Designing a nanobody against a Chloroflexota HAD family hydrolase

The site on this HAD family hydrolase, from a Chloroflexota bacterium, poses a problem of mixed chemistry. It consists mostly of loops, where methionine, leucine and tyrosine side chains lie among aspartates, an arginine and a helix-borne glutamate. A binder has to cover the greasy parts without stranding the charges away from water.

Target sequence: MNVFFDVDYTILAMDGSLRPRTHEVFQEIKDRGHDLYIWSGVGLRHAEVRQHKLEPYVSDIFVKPLGKFETALTTLRIPVTPDFVIDDYPEIVYAFGGFAVKAYYLPNLLDRELDKVLQAILDFAAEGHSSDPGYCAKHNPS

Starting nanobody: DVQLVESGGGLVQPGGSLRLSCAASESFFKGYPMAWYRQGPGEQRELVAVIPPDGEAGYADSVKGRFTISRDNAKNMVYLLMSNLRPEDTAVYYCNRDPYGPWGQGTQVTVSS

A model of the two together, with the target as the first chain:
Amino acid sequence: MNVFFDVDYTILAMDGSLRPRTHEVFQEIKDRGHDLYIWSGVGLRHAEVRQHKLEPYVSDIFVKPLGKFETALTTLRIPVTPDFVIDDYPEIVYAFGGFAVKAYYLPNLLDRELDKVLQAILDFAAEGHSSDPGYCAKHNPS
Amino acid sequence: DVQLVESGGGLVQPGGSLRLSCAASESFFKGYPMAWYRQGPGEQRELVAVIPPDGEAGYADSVKGRFTISRDNAKNMVYLLMSNLRPEDTAVYYCNRDPYGPWGQGTQVTVSS
């Protein structure tokens, strides 16, 4: 699967620190044979990916669409279709399917939200859905 | 253009109070978390308090119980009520929605006897 992570408030707090369990969860996603991508509305986040040593996990980095999701991949020239999106902004998760995380604003070493994301990815890969309240099925236009 | 205008700083005695204000453009403010940061002399900018658009405020340990962040979504304003001020609270205070910029000019708070 093509797994897309947002940056701010998904894996980085408002001070730029990394959410707990990011390395371990990213490694597990890659070990299961999924491709992992980073995107952000702020721009291309190569510096933050390098700063936190996430390069071994990340297949590519894109600018995130902020609306018009039906045509957004073409408009932004994103050559990869998201299969599972992780974001604190629920509208993009509804558009593509994935997990709407609790926003990570202040550093908290006890935060385990990404462990829930990993389990939802594993359940979705095996069964096509997850029972976690954060999981959102892709909205299918008729 | 993004506009961030901090105000309300000044010189106060230890134990004093100040209320800081931040005016932001609607496009910068609406739907986003807002925060106060501060930068003391020769220090890196640090996160002080956060206020989500629809959630509970959060505070750095150094200011819990003394500072209160609030927001007025209709006016695109963020506030920081600072009470029981200490010399170590001396800094330039900035508002923003993330640590990357752009930054306003900030507002100077000086706590000195």
């Amino acid at each position: 699967m093509n797994v897309f992570f947002d940056v701010d408030y998904t894996i980085l707090a408002m001070d730029g620190s990394l959410r707990p369990r990011t390395h371990e969860v990213f490694q597990e996603i890659k070990d299961r044979g999924h491709d992992l991508y980073i995107w952000s509305g702020v721009g291309l986040r190569h510096a933050e990916v390098r700063q936190h040593k996430l390069e071994p996990y990340v297949s590519d980095i894109f600018v995130k669409p902020l609306g018009k999701f039906e045509t957004a991949l073409t408009t932004l020239r994103i050559p990869v279709t998201p299969d599972f999106v992780i974001d604190d902004y629920p509208e993009i998760v509804y558009a593509f399917g994935g997990f709407a995380v609790k926003a990570y604003y202040l550093p908290n070493l006890l935060d385990r939200e990404l462990d829930k994301v990993l389990q939802a990815i594993l359940d979705f890969a095996a069964e096509g859905h997850s029972s976690d309240p954060g999981y959102c099925a892709k909205h299918n236009p008729s | 253009d993004v506009q961030l205008v901090e105000s309300g700083g000044g010189l106060v005695q230890p134990g004093g109070s100040l209320r800081l204000s931040c005016a932001a453009s609607e496009s910068f403010f609406k739907g986003y978390p807002m925060a106060w940061y501060r930068q003391g002399p020769g220090e890196q900018r640090e996160l002080v308090a956060v206020i989500p658009p629809d959630g509970e405020a959060g505070y750095a340990d150094s200011v819990k119980g003394r500072f209160t962040i609030s927001r007025d979504n209709a006016k695109n304003m963020v506030y920081l009520l600072m009470s029981n001020l200490r010399p170590e609270d001396t800094a330039v205070y900035y508002c923003n929605r993330d640590p990357y910029g752009p930054w306003g000019q900030g507002t100077q708070v000086t706590v000195s006897s």

Residues are numbered sequentially along each chain, without an antibody scheme. All structures and binding outcomes here are computed predictions, and none is measured. Every substitution is in the binder, and each variant is compared with the parent sequence, the best design up to that point.

In the starting model, binder residues P33, A35, L47, V50 and P99 surround the target's M14. Framework residue Y37 hydrogen-bonds to the M14 backbone, the backbone of R97 bonds to target Y9, and Y100 bonds to target R45.

The first variant is G58I + D98N. G58 in CDR2 grazes target L106, and D98 in CDR3 brushes target Y9 and M14. Once these substitutions are introduced, the predicted interaction strengthens, and the variant becomes the parent sequence. I58 rests against target Y105 and L106, while N98 keeps only a faint contact with M14. Added hydrophobic burial is a plausible cause, as is removing a negative charge near the target's aspartates, but the two cannot be separated.

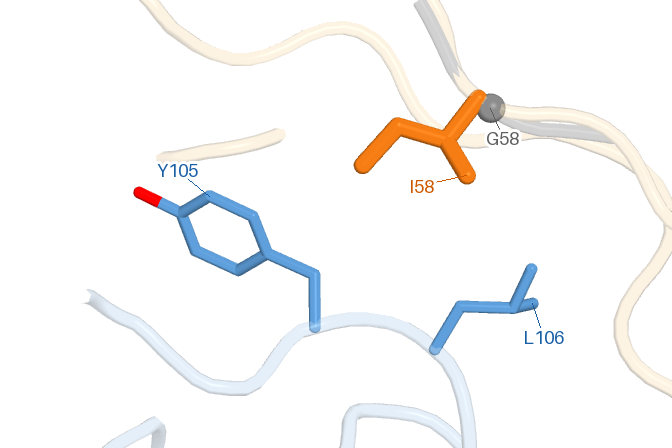
G58I beside target Y105 and L106, with the old side chain gray, the new one orange and target residues blue. Here and below, any dashes link polar atoms that lie close in one sampled model; the text follows the consensus of the predictions, so the two can differ.

In P52I + N98Q, the CDR2 proline lies against target Y105 and the asparagine skims M14. The binder ends up with far worse predicted binding, so the parent stays. The model cannot place this variant reliably on the target. Both replacements are larger, which suggests crowding, though either could be responsible.

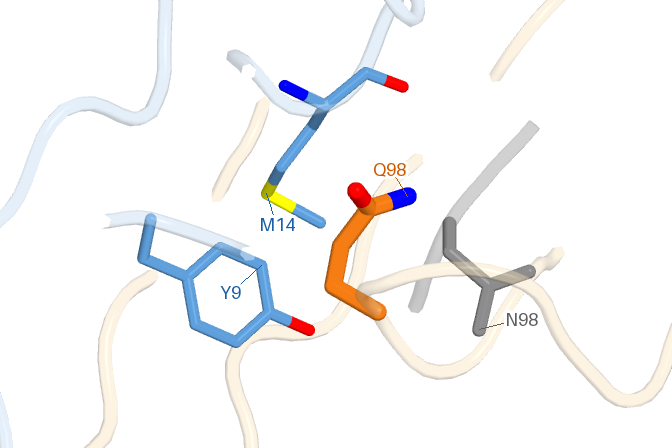
N98Q overlaid on the parent pose, with target Y9 and M14.

P52A + A57P changes the same proline at target Y105, along with a CDR2 alanine that has no consistent target contact. This sequence is predicted to bind more tightly and is carried forward. A52 now only brushes Y105, and P57 stays off the target, so contacts do not explain the gain. Relocating a proline, which restricts backbone motion, may favor a more suitable loop shape.

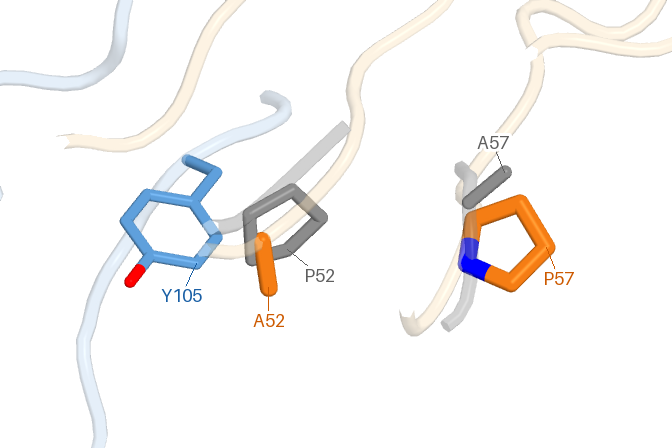
P52A + A57P, with target Y105.

Next comes Y32N + A52L + Y100F. Y32 in CDR1 grazes target Y9, A52 grazes Y105, and Y100 in CDR3 now leans on R45 and E48. With these substitutions, the complex is expected to form far less readily, and the variant is dropped. No dependable binding arrangement emerges. Leucine may be too bulky at 52, as isoleucine may have been, but the other changes confound that reading.

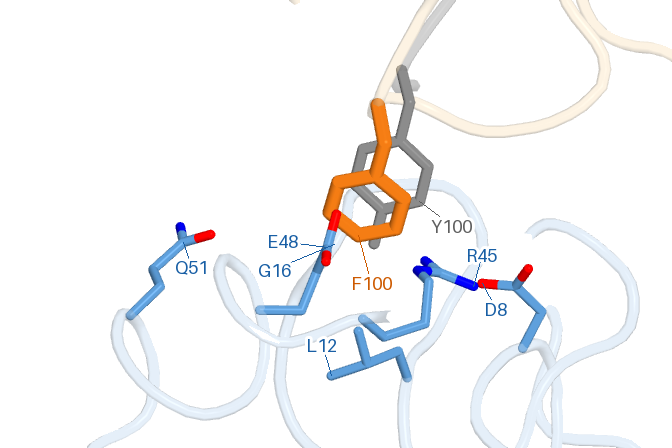
Y100F, with target D8, L12, G16, R45, E48 and Q51.

N96I + P99S alters CDR3, where N96 lightly touches target M14 and P99 sits against M14 and D15. Predicted engagement falls far below that of the parent, which is kept. The variant's position on the target is uncertain. Serine may loosen the loop, or isoleucine may remove polar interactions that shape its base.

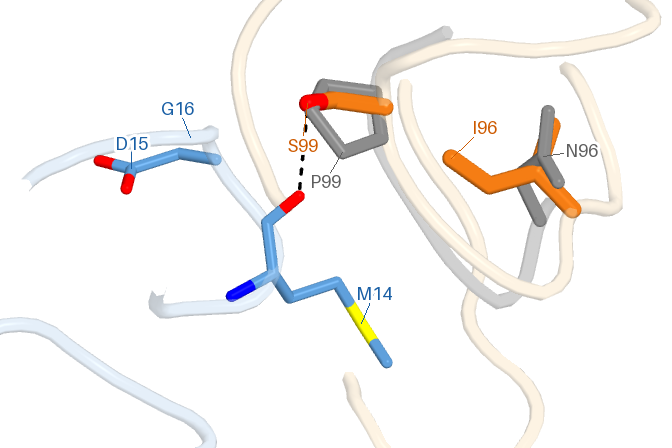
N96I + P99S, with target M14, D15 and G16.

P53Q + N96Y replaces two marginal contacts, the CDR2 proline's with target Y105 and the asparagine's with M14. The modelled hold on the target loosens sharply, and the parent stands. Again there is no trustworthy complex to inspect. Both variants that replace N96 with a larger residue fare badly, hinting at a structural role, although each carries another change.

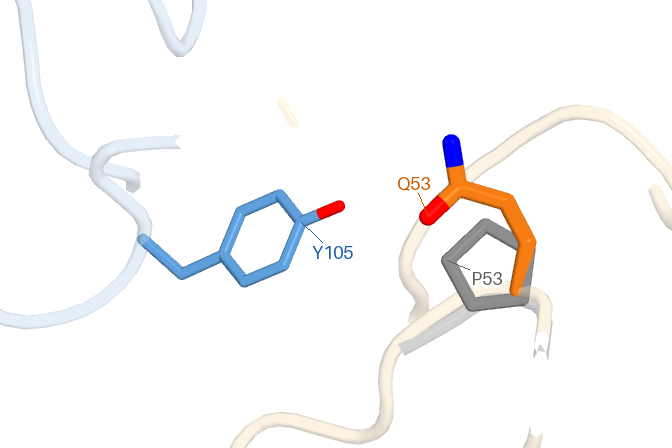
P53Q overlaid on the parent pose, with target Y105.

P99V alone replaces the proline lying against target M14 and D15. Once it is introduced, the predicted interaction persists essentially unaltered, and the parent keeps its proline. V99 still meets D15 but no longer sits against M14. The proline ring therefore appears dispensable, at least when a similarly sized nonpolar side chain takes its place.

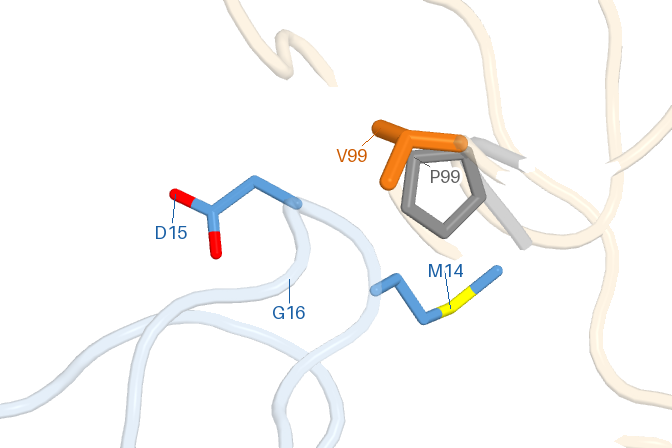
P99V, with target M14, D15 and G16.

In P33F + P53E + N98Y, the CDR1 proline nestles among target Y9, M14 and Y105, while P53 skims Y105 and N98 skims M14. The binder is computed to bind far worse, and nothing is retained. It settles into no convincing orientation. Two new aromatic rings could overfill the interface, and glutamate adds a charge near a hydrophobic patch, but no single cause is isolated.

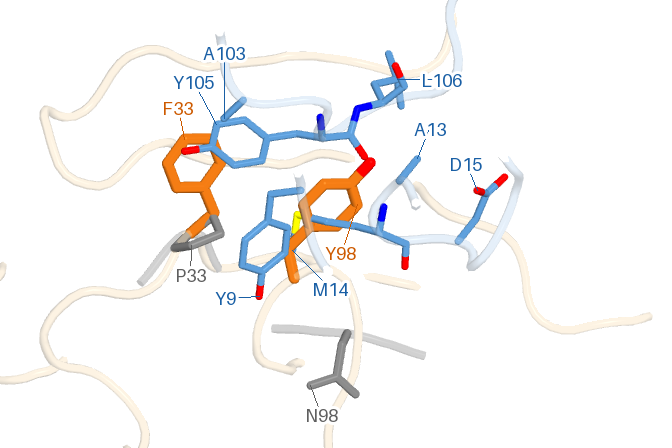
P33F and N98Y overlaid on the parent pose, with target residues including Y9, M14, D15 and Y105.

Y100F by itself removes the hydroxyl from the ring that leans on target R45 and E48. This sequence is predicted to bind far more loosely and is set aside. F100 remains against E48 but loses R45. A large ring without a polar tip is probably a poor neighbor for these charges, shielding them from water while offering no hydrogen bond. This substitution could also suffice to explain the loss with Y32N + A52L + Y100F.

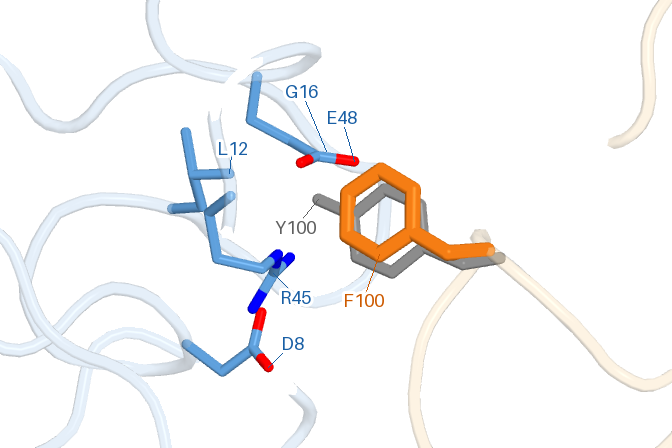
Y100F, with target D8, L12, G16, R45 and E48.

P33I + P53F + I58E changes the proline among target Y9, M14 and Y105, the proline grazing Y105, and the isoleucine covering Y105 and L106. The complex is expected to form much less readily, leaving the parent in place. The model gives no reliable contacts. Burying glutamate against leucine would be costly, though losing either proline might matter as much.

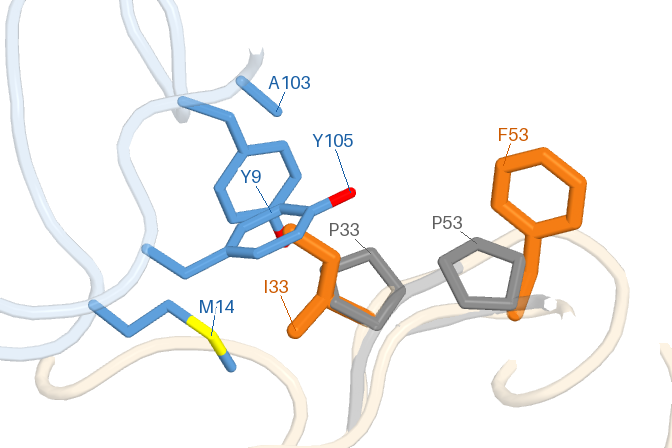
P33I and P53F overlaid on the parent pose, with target Y9, M14, A103 and Y105.

A35G + Y100V shrinks a CDR1 alanine that contacts target M14 and the tyrosine at R45 and E48. Predicted engagement is comparable to the parent's, and the variant is not adopted. G35 only grazes M14, and V100 lightly touches target V42, R45 and E48. Tyrosine is thus not indispensable at 100. Unlike phenylalanine, valine may be small enough to leave the charges solvated.

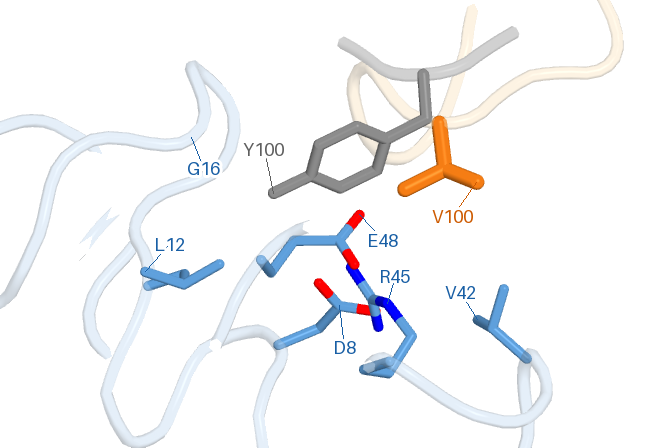
Y100V, with target D8, L12, G16, V42, R45 and E48.

I58L + P99V + Y100N revisits the isoleucine on target Y105 and L106, the proline on M14 and D15, and the tyrosine on R45 and E48. With this combination, the modelled hold tightens, giving a new parent sequence. L58 covers the same residues as isoleucine did. V99 contacts D15 and forms a backbone-to-backbone hydrogen bond with M14, N100 brushes target D8, R45 and E48, and the unchanged N98 gains a hydrogen bond to D8. Valine has the backbone NH that proline lacks, but P99V alone brought no gain, so the benefit may depend on CDR3 resettling around the smaller, polar residue at 100.

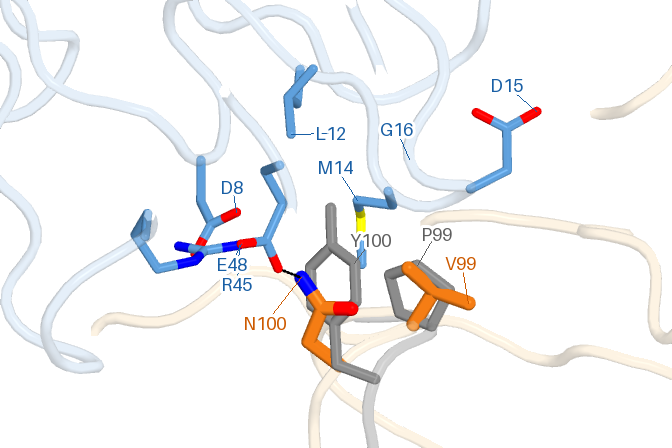
P99V and Y100N, with target D8, L12, M14, D15, G16, R45 and E48.

In Y32S + V50P + L58A, Y32 skims target Y9, V50 in CDR2 lies against M14 and Y105, and L58 covers Y105 and L106. Once these are introduced, the predicted interaction stays about the same, and the parent is kept. S32 has no lasting contact, A58 only grazes L106, and N98 loses its bond to D8. P50, however, lies against Y105 and L106, and may compensate by covering the patch that leucine vacates.

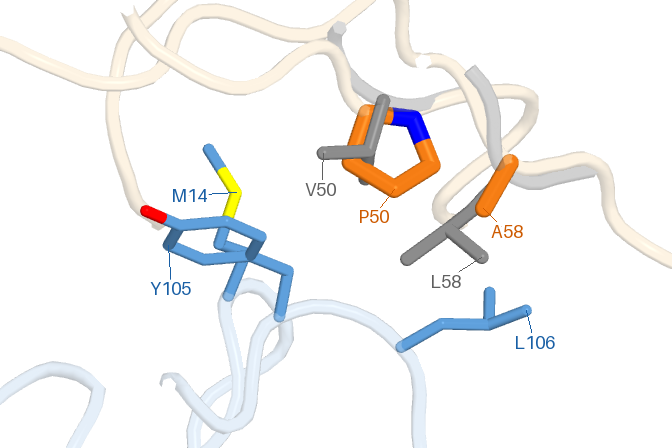
V50P and L58A, with target M14, Y105 and L106.

P33I is now made singly, at the proline enclosed by target Y9, M14 and Y105. The binder ends up with far worse predicted binding, and P33 stays. No credible placement is found, and here a single substitution is responsible. Isoleucine is amply hydrophobic, so the position probably needs proline's compact shape or its constraint on the CDR1 backbone.

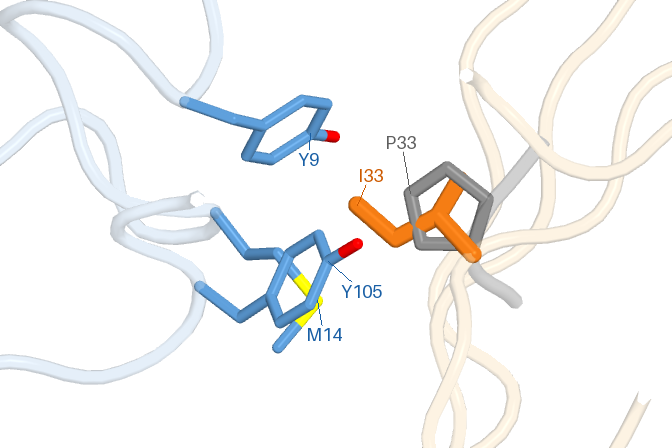
P33I, with target Y9, M14 and Y105.

P33L + L58I changes that enclosed proline and the leucine on target Y105 and L106. This sequence is predicted to bind much more loosely and is discarded. Its binding geometry is unresolved. Since earlier parents accommodate I58, P33L is the likelier cause, consistent with every other replacement tried at 33.

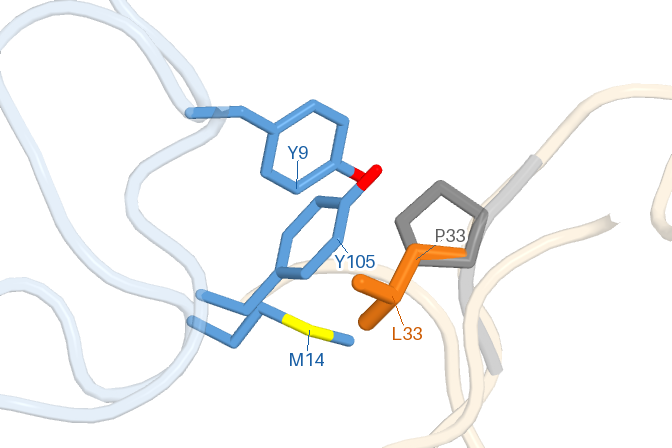
P33L overlaid on the parent pose, with target Y9, M14 and Y105.

V99Y replaces the valine that touches target D15 and bonds through its backbone to M14. With this substitution, the complex is expected to form more readily, and the variant becomes the parent. Y99 keeps the backbone bond, lies along target L12, M14, D15 and G16, and hydrogen-bonds to R45 and E48. Tyrosine seems to suit both chemistries here, its ring covering the loop while its hydroxyl reaches the charged pair.

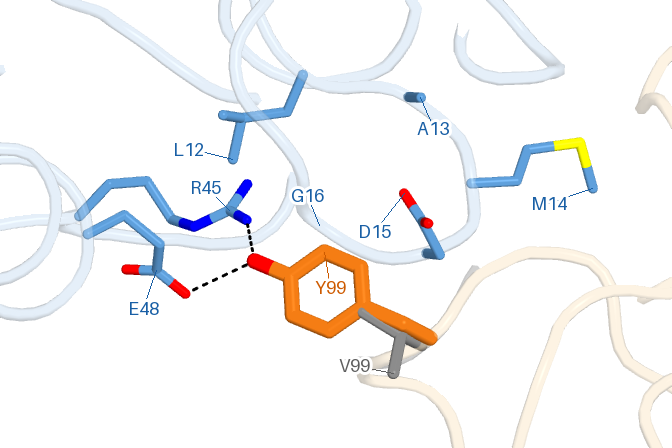
V99Y, with target L12, A13, M14, D15, G16, R45 and E48.

This variant is the best overall, with a confidently modelled interface and far better predicted binding than the start. It differs from the starting nanobody by P52A + A57P + G58L + D98N + P99Y + Y100N.

Final nanobody: DVQLVESGGGLVQPGGSLRLSCAASESFFKGYPMAWYRQGPGEQRELVAVIAPDGEPLYADSVKGRFTISRDNAKNMVYLLMSNLRPEDTAVYYCNRNYNGPWGQGTQVTVSS

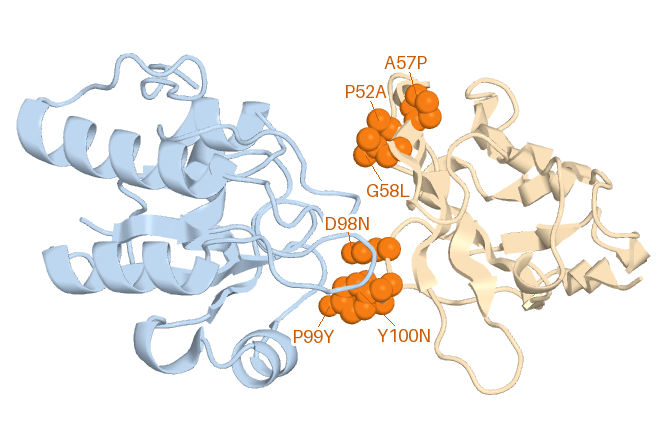
The final complex, with the target pale blue, the binder pale orange and side chains that differ from the start as orange spheres.

The predictions favor a compact nonpolar cradle for target M14, built from binder P33, A35, L47 and V50, with proline at 33 especially hard to replace. Target Y105 and L106 appear to want hydrophobic cover, from leucine or isoleucine at 58 or perhaps proline at 50. Binder Y37 and R97 retain their hydrogen bonds to target M14 and Y9, though neither was varied. On the polar side, the favored arrangement has a neutral amide at 98 bonding to target D8, tyrosine at 99 joining the M14 backbone to R45 and E48, and a small polar residue at 100.

The clearest things to avoid are bulkier side chains at 33 and phenylalanine at 100, beside the target's charged pair. Larger residues at 52, 53, 96 and 98, serine at 99 and glutamate at 58 are also suspect, but their predicted losses come only from combined substitutions.